# Fitting a nanobody to an acidic helical surface

A surface that mixes glutamates with hydrophobic side chains poses a chemical problem: a binder must cover the nonpolar patches without stripping water from charges it cannot pair. The target here, an archaeal Toprim domain-containing protein, presents such a surface, mostly on helices. The binder is a nanobody (VHH), with residues numbered sequentially rather than by an antibody scheme. All structures and binding outcomes below are computed, not measured.

Target sequence: MIEMRGKGSQKEARLERLKEEIIEYIAGVPDCSAADIVHYLSNERRMRNHGLTTRKVGLFIPRYLSDIIGFKLDNTTGKRLYRVAA

Starting nanobody: DVQLVESGGGLVQAGGSLRLSCAASGFIFKYQAMYWGRQAPGKGREWVSGISFSGSRTAYASSVKGRFTISRDNAKNTLYLQMNNLKPEDTALYYCVKRVRPGGSLDEIDDKNAYWGQGTQVTVSS

Backbone model:
């Protein structure tokens, strides 16, 4: 394993941290939207590096967290409301 | 309903050890950060230690660092505090703590934004 070298190792650590932050928030605030998640992460000092958007969260969750995170659609808005999968 | 049930307290001589446990239910324990707090006689509640949901990150109050170890078993929904080299000033009611809302630092708890268990008494004789 060569994960402790270069930008690849830093990128992997940041990815794992982002996964943990998203999982923890959704587990504590079920049925939240991508906008709620972005608002939470923007208030955390760890996410000061910018660039996180509702679109990016909406692509991130199915790509990396589909085994852990599911959603239902809000009947009125059609937005995804996330929760930990059973 | 969030339930936090502490156990493992008792009377111990200075220099001794105790292991506290907290059985948790009513929330998804394996995805929530957890904390230990304490309240010494005549004092306010004090943060002692915190642990991330995966266990990969921990934090300790300076007064206990190096002597106390926080850990968790997510399969058993249980939080632990191993307390070594106990001192009379560690005498307190010890609480298992969960934030009402997710996020925040491992190294502090807002008393008003957290669930606290009933506590388990630790008494350290000199």
């Amino acid at each position: 394993m060569i994960e402790m070298r270069g930008k690849g190792s830093q990128k992997e650590a940041r990815l794992e941290r982002l996964k943990e932050e998203i999982i923890e928030y959704i587990a504590g605030v079920p049925d939240c939207s991508a906008a709620d998640i972005v608002h939470y992460l923007s208030n955390e000092r760890r996410m000061r590096n910018h660039g996180l958007t509702t679109r990016k969260v909406g692509l991130f969750i199915p790509r990396y967290l589909s085994d852990i995170i599911g959603f239902k659609l809000d009947n009125t808005t059609g937005k995804r409301l996330y929760r930990v999968a059973a | 309903d969030v339930q936090l049930v502490e156990s493992g307290g008792g009377l111990v001589q200075a220099g001794g050890s105790l292991r506290l446990s907290c059985a948790a239910s009513g929330f998804i324990f394996k995805y929530q950060a957890m904390y230990w707090g304490r309240q010494a006689p005549g004092k306010g509640r004090e943060w002692v230690s915190g642990i991330s949901f995966s266990g990969s990150r921990t934090a300790y109050a300076s007064s206990v660092k190096g002597r106390f170890t926080i850990s968790r078993d997510n399969a058993k929904n249980t939080l632990y505090l191993q307390m070594n080299n106990l001192k009379p000033e560690d005498t307190a009611l010890y609480y298992c703590v969960k934030r009402v809302r997710p996020g925040g630092s491992l190294d502090e708890i807002d008393d008003k934004n957290a669930y606290w268990g009933q506590g388990t008494q630790v008494t350290v004789s000199s």

Each step mutates the working design, meaning the best nanobody so far.

## Step 1: S52→N

Binder S52, in CDR2, has no steady contact with the target. Could S52→N give the binder a tighter predicted hold?

Prediction: Yes, a much tighter hold. N52 hydrogen-bonds to target E20, and binder I28 gains packing against target A27. The longer amide probably reaches a carboxylate that serine cannot. N52 joins the working design.

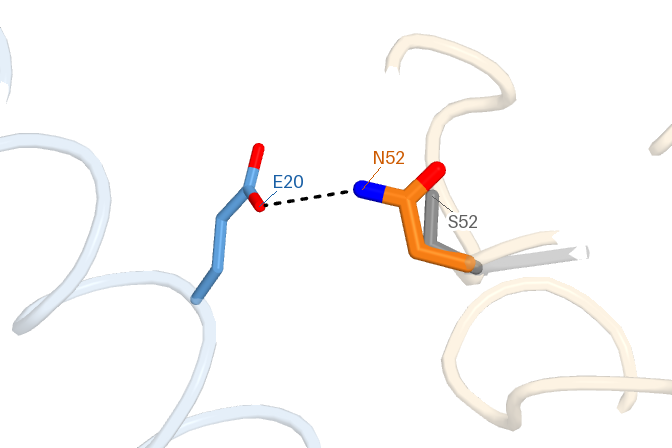
S52→N beside target E20, with the old side chain gray, the new one orange and target residues blue. Only one of the repeated predictions is pictured each time, with dashes for its possible hydrogen bonds; the text counts only contacts that most of the models share.

## Step 2: A33→N

In CDR1, the backbone of A33 hydrogen-bonds to target E24. Does A33→N affect how the binder is expected to bind?

Prediction: It seems to: binding weakens sharply, and no reliable pose emerges. Asparagine can make the same backbone bond, so the contacts do not explain the loss in this version of the binder. A33 stays.

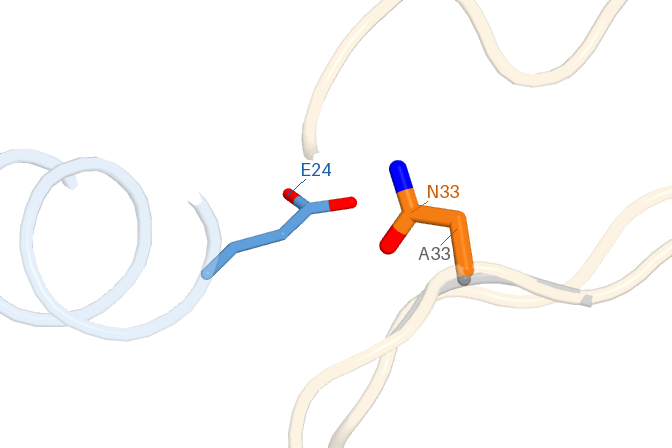
A33→N overlaid on the earlier pose, with target E24.

## Step 3: A33→V/N52→G

A33 bonds through its backbone to target E24, and N52 bonds to target E20. What is the impact of A33→V/N52→G on predicted binding strength?

Prediction: Strength decreases greatly, and the binder's placement becomes uncertain. Glycine removes the amide that reaches E20, a plausible cause, though valine may contribute. Neither is kept.

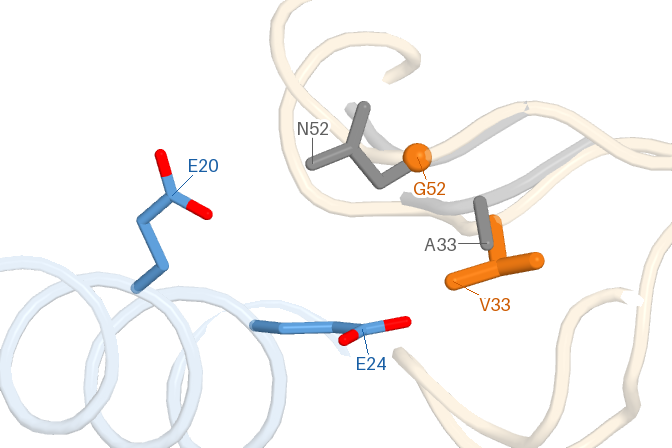
A33→V/N52→G overlaid on the earlier pose, with target E20 and E24.

## Step 4: S54→D

CDR2 residue S54 also hydrogen-bonds to target E20. Does S54→D improve modelled binding?

Prediction: No, it makes binding far worse, leaving no trustworthy pose. Aspartate replaces a hydrogen-bond donor with a negative charge, which E20 probably repels. S54 stays.

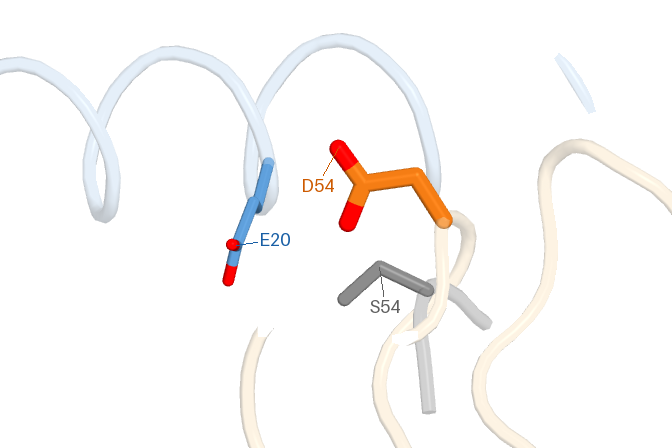
S54→D beside target E20.

## Step 5: Y31→E

Y31 in CDR1 packs against target I23, A27, I68 and V84. Where does the Y31→E variant land relative to the working design?

Prediction: Far below it, with no settled position on the target. This hydrophobic patch likely suits a broad ring, and offers nothing to compensate a buried carboxylate. Y31 stays.

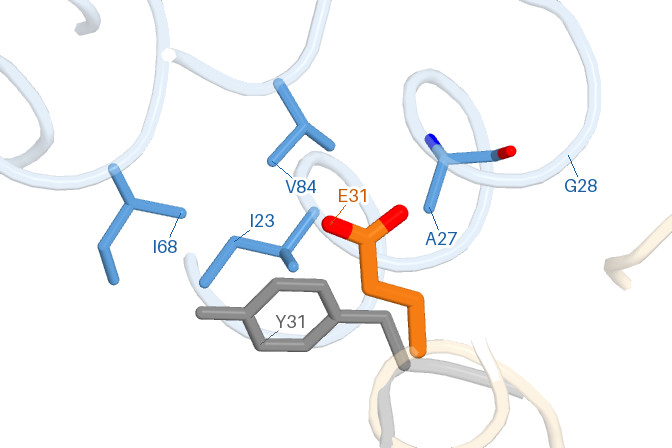
Y31→E overlaid on the earlier pose, with target I23, A27, G28, I68 and V84.

## Step 6: G104→N/S105→L

In CDR3, the G104 backbone now hydrogen-bonds to target R45, which S105 only grazes. Does G104→N/S105→L sacrifice predicted binding strength?

Prediction: Yes, a great deal. N104 rests against R45 without the backbone bond, and L105 still only grazes it. Binder S56 gains a hydrogen bond to target E20, and binder R57 a salt bridge to target E21. However, binder I28 loses target A27, and binder Q32 loses its bond to the target E24 backbone. The binder may have shifted at CDR1's expense. The pair is dropped.

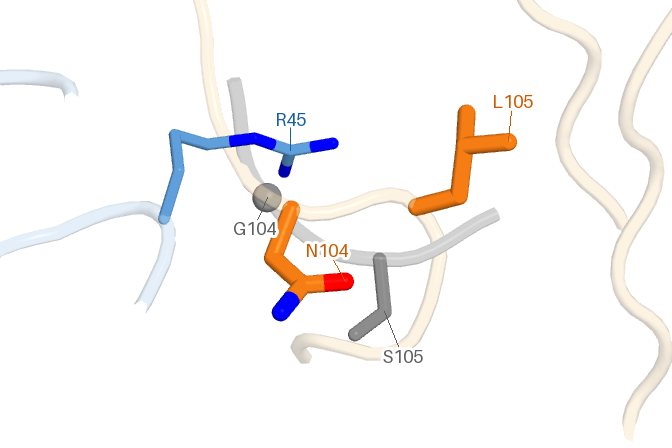
G104→N/S105→L beside target R45.

## Step 7: I28→W/P102→L

I28 in CDR1 packs on target A27 and V84, while P102 in CDR3 lies against target E24, Y25, G28 and V29. Could I28→W/P102→L tighten the modelled hold?

Prediction: No, the hold is far looser and the pose unresolved. Tryptophan may crowd its patch, or losing proline may unsettle the loop; this step cannot separate the two. Both are discarded.

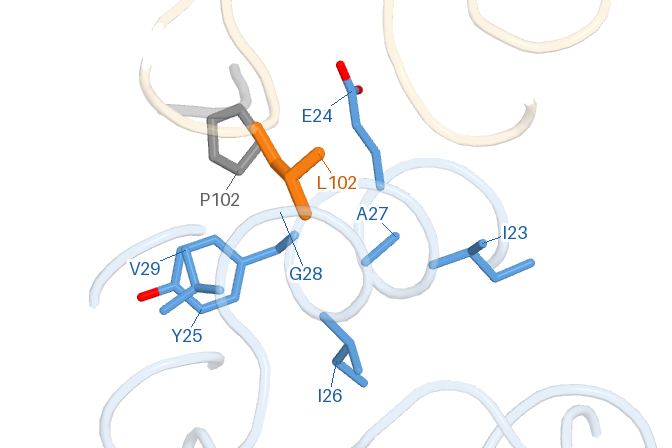
P102→L overlaid on the earlier pose, with target residues I23 through V29.

## Step 8: Y31→I/N52→K

Y31 covers the hydrophobic patch around target I23, and N52 bonds to target E20. Does Y31→I/N52→K affect predicted binding?

Prediction: It seems to: binding weakens severely, and no dependable complex forms. Isoleucine covers less area than tyrosine, and lysine, although opposite in charge to E20, may be too long for the gap. Either could be responsible, and neither is kept.

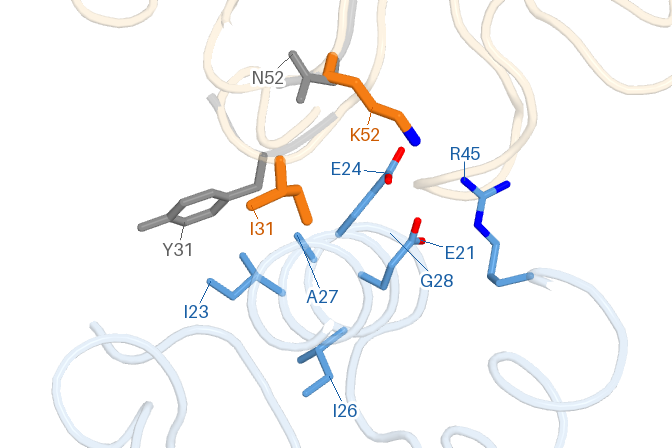
Y31→I/N52→K overlaid on the earlier pose, with target residues including E21, I23, E24 and A27.

## Step 9: G103→W

The backbone of G103 in CDR3 hydrogen-bonds to target Y40. What is the impact of G103→W on computed binding strength?

Prediction: Strength falls steeply, and the binder cannot be placed with confidence. A bulky, rigid indole may not fit where the loop meets the target. G103 stays.

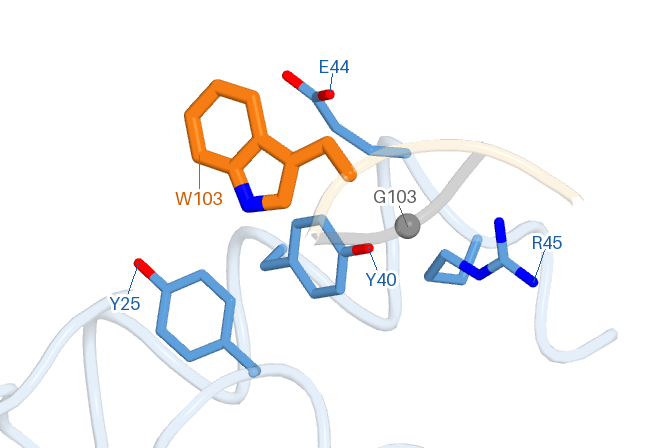
G103→W with target Y25, Y40, E44 and R45.

## Step 10: G103→N/G104→L

These glycines make backbone hydrogen bonds, G103 to target Y40 and G104 to target R45. Does G103→N/G104→L improve expected binding?

Prediction: No, it makes binding much worse, with no credible pose. This combination may force an awkward loop shape, but that does not rule out either side chain alone. Both glycines remain.

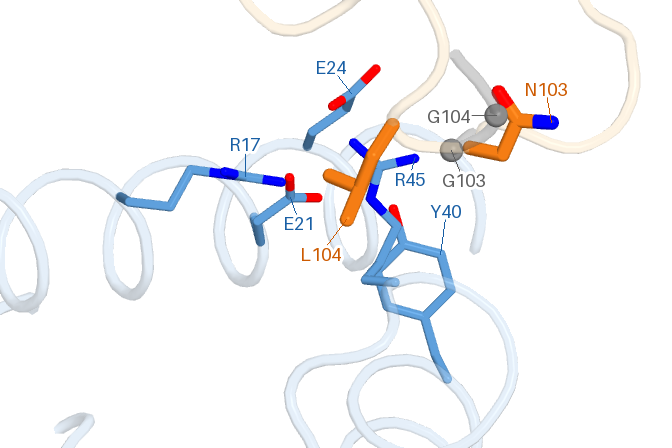
G103→N/G104→L overlaid on the earlier pose, with target R17, E21, E24, Y40 and R45.

## Step 11: A33→V/G103→N

The backbones of A33 and G103 bond to target E24 and Y40, respectively. Where does A33→V/G103→N land relative to the working design?

Prediction: Below it. V33 packs on E24 but lacks the backbone bond. The N103 backbone bonds to target R45, while binder G104 takes over Y40. Binder I28 and Y31 both lose target A27, and binder F53 loses E24. A poorer seating of CDR1 and CDR2 may explain the decline. The pair is dropped.

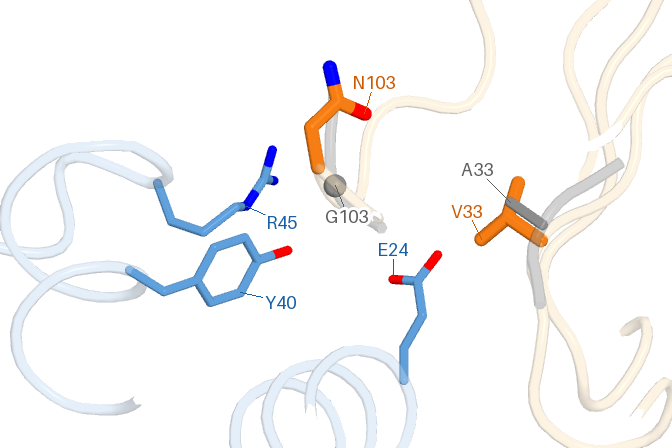
A33→V/G103→N with target E24, Y40 and R45.

## Step 12: Y31→M/R101→Q

Y31 packs on target I23, A27, I68 and V84, and R101 in CDR3 forms a salt bridge with target E44. Does Y31→M/R101→Q sacrifice modelled binding strength?

Prediction: Yes, heavily, and the pose becomes unreliable. The variant gives up both an aromatic ring and a charge pair, and either loss could matter. Y31 and R101 stay.

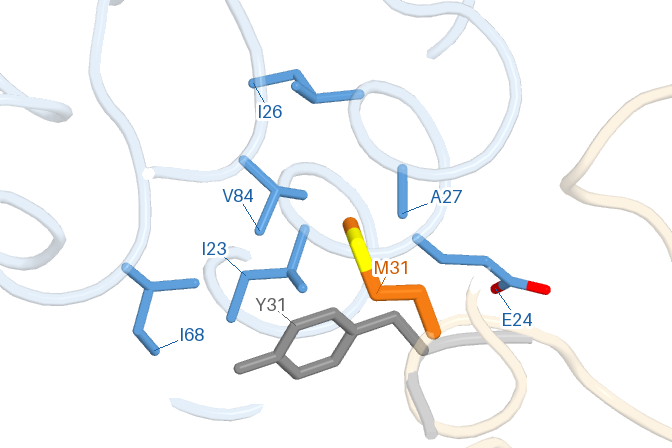
Y31→M overlaid on the earlier pose, with target I23, E24, I26, A27, I68 and V84.

## Step 13: Q32→L/G103→R

Q32 in CDR1 hydrogen-bonds to the backbone of target E24, and the G103 backbone bonds to target Y40. Could Q32→L/G103→R give a tighter predicted hold?

Prediction: Yes, a tighter hold. L32 packs on target E24 and A27, while binder I28 and Y31 give up A27. The R103 backbone bonds to target R45, and target V29 passes from binder P102 to R101. Leucine may cover the helix better, and arginine may suit the acidic surroundings, but their contributions cannot be separated. Both join the working design.

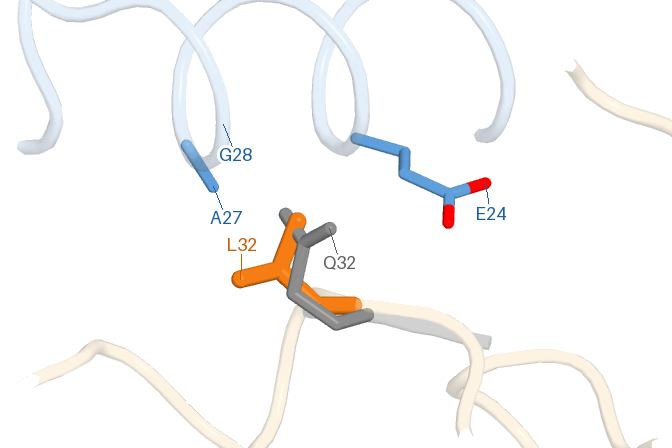
Q32→L with target E24, A27 and G28.

## Step 14: V100→K

V100 in CDR3 only brushes target G28. Does V100→K affect modelled binding?

Prediction: It doesn't appear to. K100 makes the same marginal contact, so its charge presumably finds no partner. V100 stays.

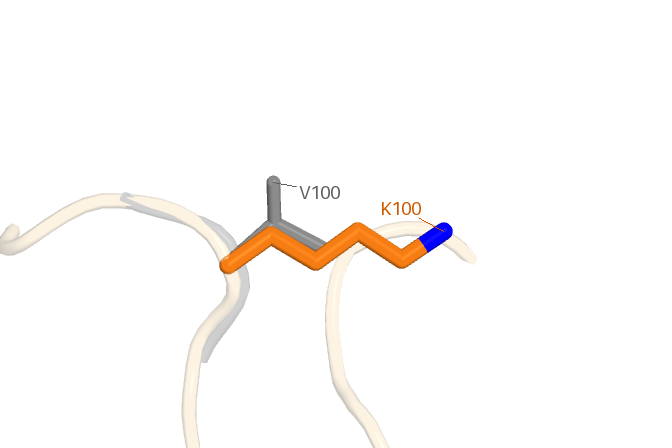
V100→K, with no target residue close enough to be drawn.

## Step 15: F53→L/V100→I

F53 in CDR2 packs on target E20, I23 and E24, while V100 skims target G28. What is the impact of F53→L/V100→I on predicted binding strength?

Prediction: Strength decreases. L53 reaches only E20, and I100 remains peripheral. Binder Y31 regains target A27, but binder R103 loses its bond to target R45. Losing the ring's coverage is the likelier cause, though it is not tested alone. Neither mutation is kept.

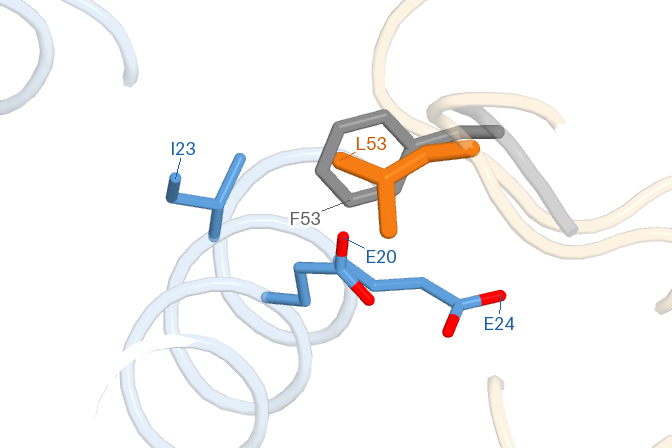
F53→L with target E20, I23 and E24.

## Step 16: G104→L

The G104 backbone hydrogen-bonds to target R45. Does G104→L improve computed binding?

Prediction: Yes. L104 packs on target E21, Y40 and E44, and its backbone bonds to E44. Binder R103 trades its R45 bond for packing on E44. Leucine probably fills space between the tyrosine ring and the glutamates' nonpolar stems. It accompanied a loss in step 10, so its neighbors seem to matter. L104 is carried forward.

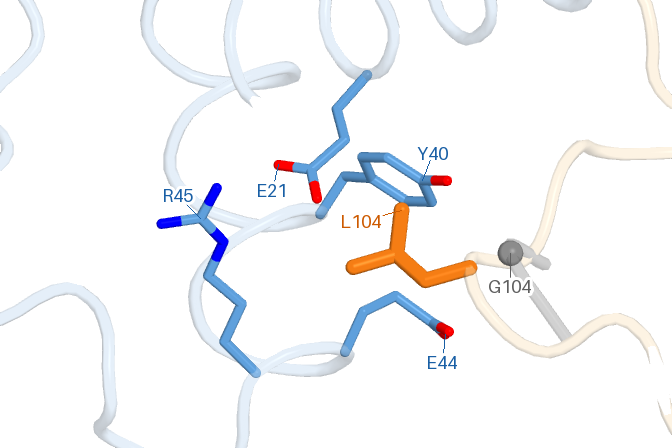
G104→L with target E21, Y40, E44 and R45.

## Step 17: A33→N/G55→S

A33 bonds through its backbone to target E24, and G55 in CDR2 has no lasting target contact. Where does A33→N/G55→S land relative to the working design?

Prediction: Above it. N33 keeps the backbone bond and adds packing on E24, while binder L104 now reaches target L41. S55 makes no steady contact. Since A33→N alone loses in step 2, either S55 or the intervening mutations probably change how it fits. Both are kept.

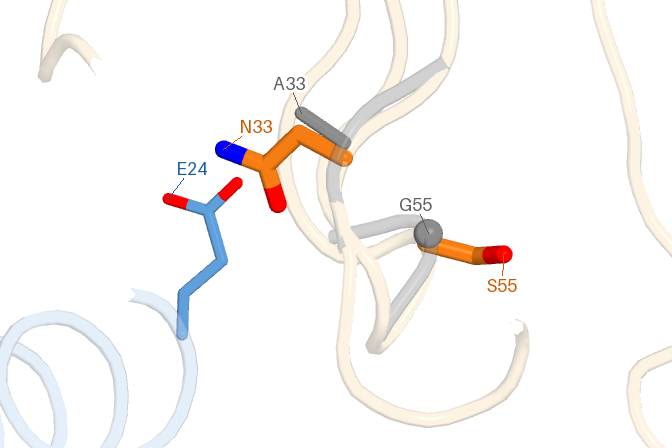
A33→N/G55→S with target E24.

## Step 18: P102→I

P102 now packs on target E24, Y25, G28 and Y40. Does P102→I sacrifice predicted binding strength?

Prediction: Yes, a large amount, and no convincing pose remains. Isoleucine is also nonpolar, so proline's compact ring and backbone constraint are probably what count, consistent with step 7. P102 stays.

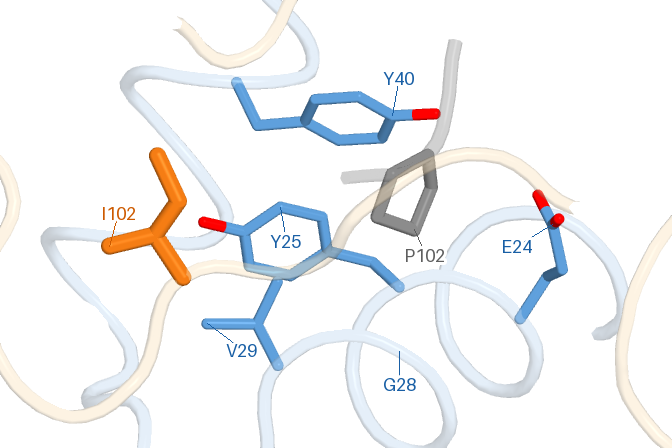
P102→I overlaid on the earlier pose, with target E24, Y25, G28, V29 and Y40.

## Step 19: N33→S

N33 packs on target E24 and bonds to it through the backbone. Could N33→S tighten the expected hold?

Prediction: No, the hold stays similar. S33 keeps the backbone bond and exchanges the packing for a second hydrogen bond to E24, apparently an even trade. N33 stays.

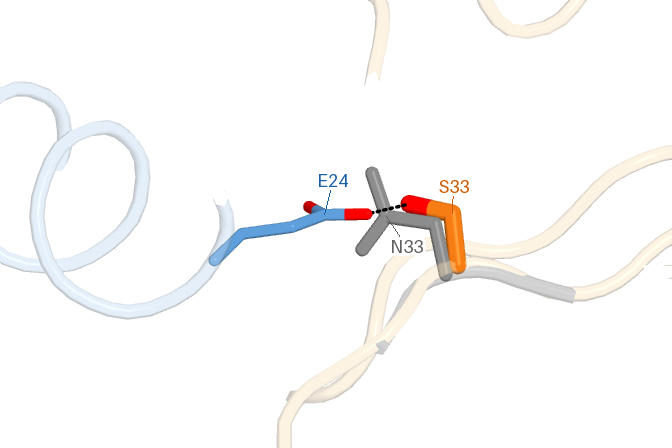
N33→S beside target E24.

## The resulting design

The best design overall comes from step 17 and carries Q32→L/A33→N/S52→N/G55→S/G103→R/G104→L. It is predicted to bind far better than the starting nanobody, with a confidently modelled interface.

Final nanobody: DVQLVESGGGLVQAGGSLRLSCAASGFIFKYLNMYWGRQAPGKGREWVSGINFSSSRTAYASSVKGRFTISRDNAKNTLYLQMNNLKPEDTALYYCVKRVRPRLSLDEIDDKNAYWGQGTQVTVSS

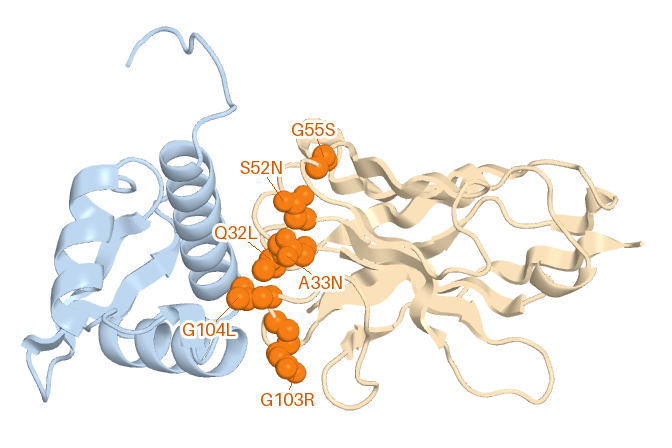
The final complex, with the target pale blue, the binder pale orange and side chains that differ from the start as orange spheres.

## What this target wants

The predictions favor neutral hydrogen-bond donors facing target E20, supplied by binder N52 and S54. At target E24, they favor a backbone bond from binder position 33, where asparagine and serine perform alike in the final setting.

They also favor broad nonpolar coverage. Binder Y31 spans target I23, I68 and V84, F53 covers target E20, I23 and E24, and L32 lies on target E24 and A27. Every variant lacking either aromatic ring fares worse, though most carry a second mutation.

In CDR3, the favored arrangement puts proline at 102 against target Y25 and G28, and leucine at 104 against target E21, Y40, L41 and E44. On either side of the proline, binder R101 hydrogen-bonds to target Y25, and R103 forms a salt bridge with target E44.

The predictions argue against acidic side chains at binder positions 31 and 54, tryptophan at 103, and replacing P102, while position 100 seems to offer little. The outcomes at 33 and 104 vary with the other mutations present, so each is best judged in its full sequence context.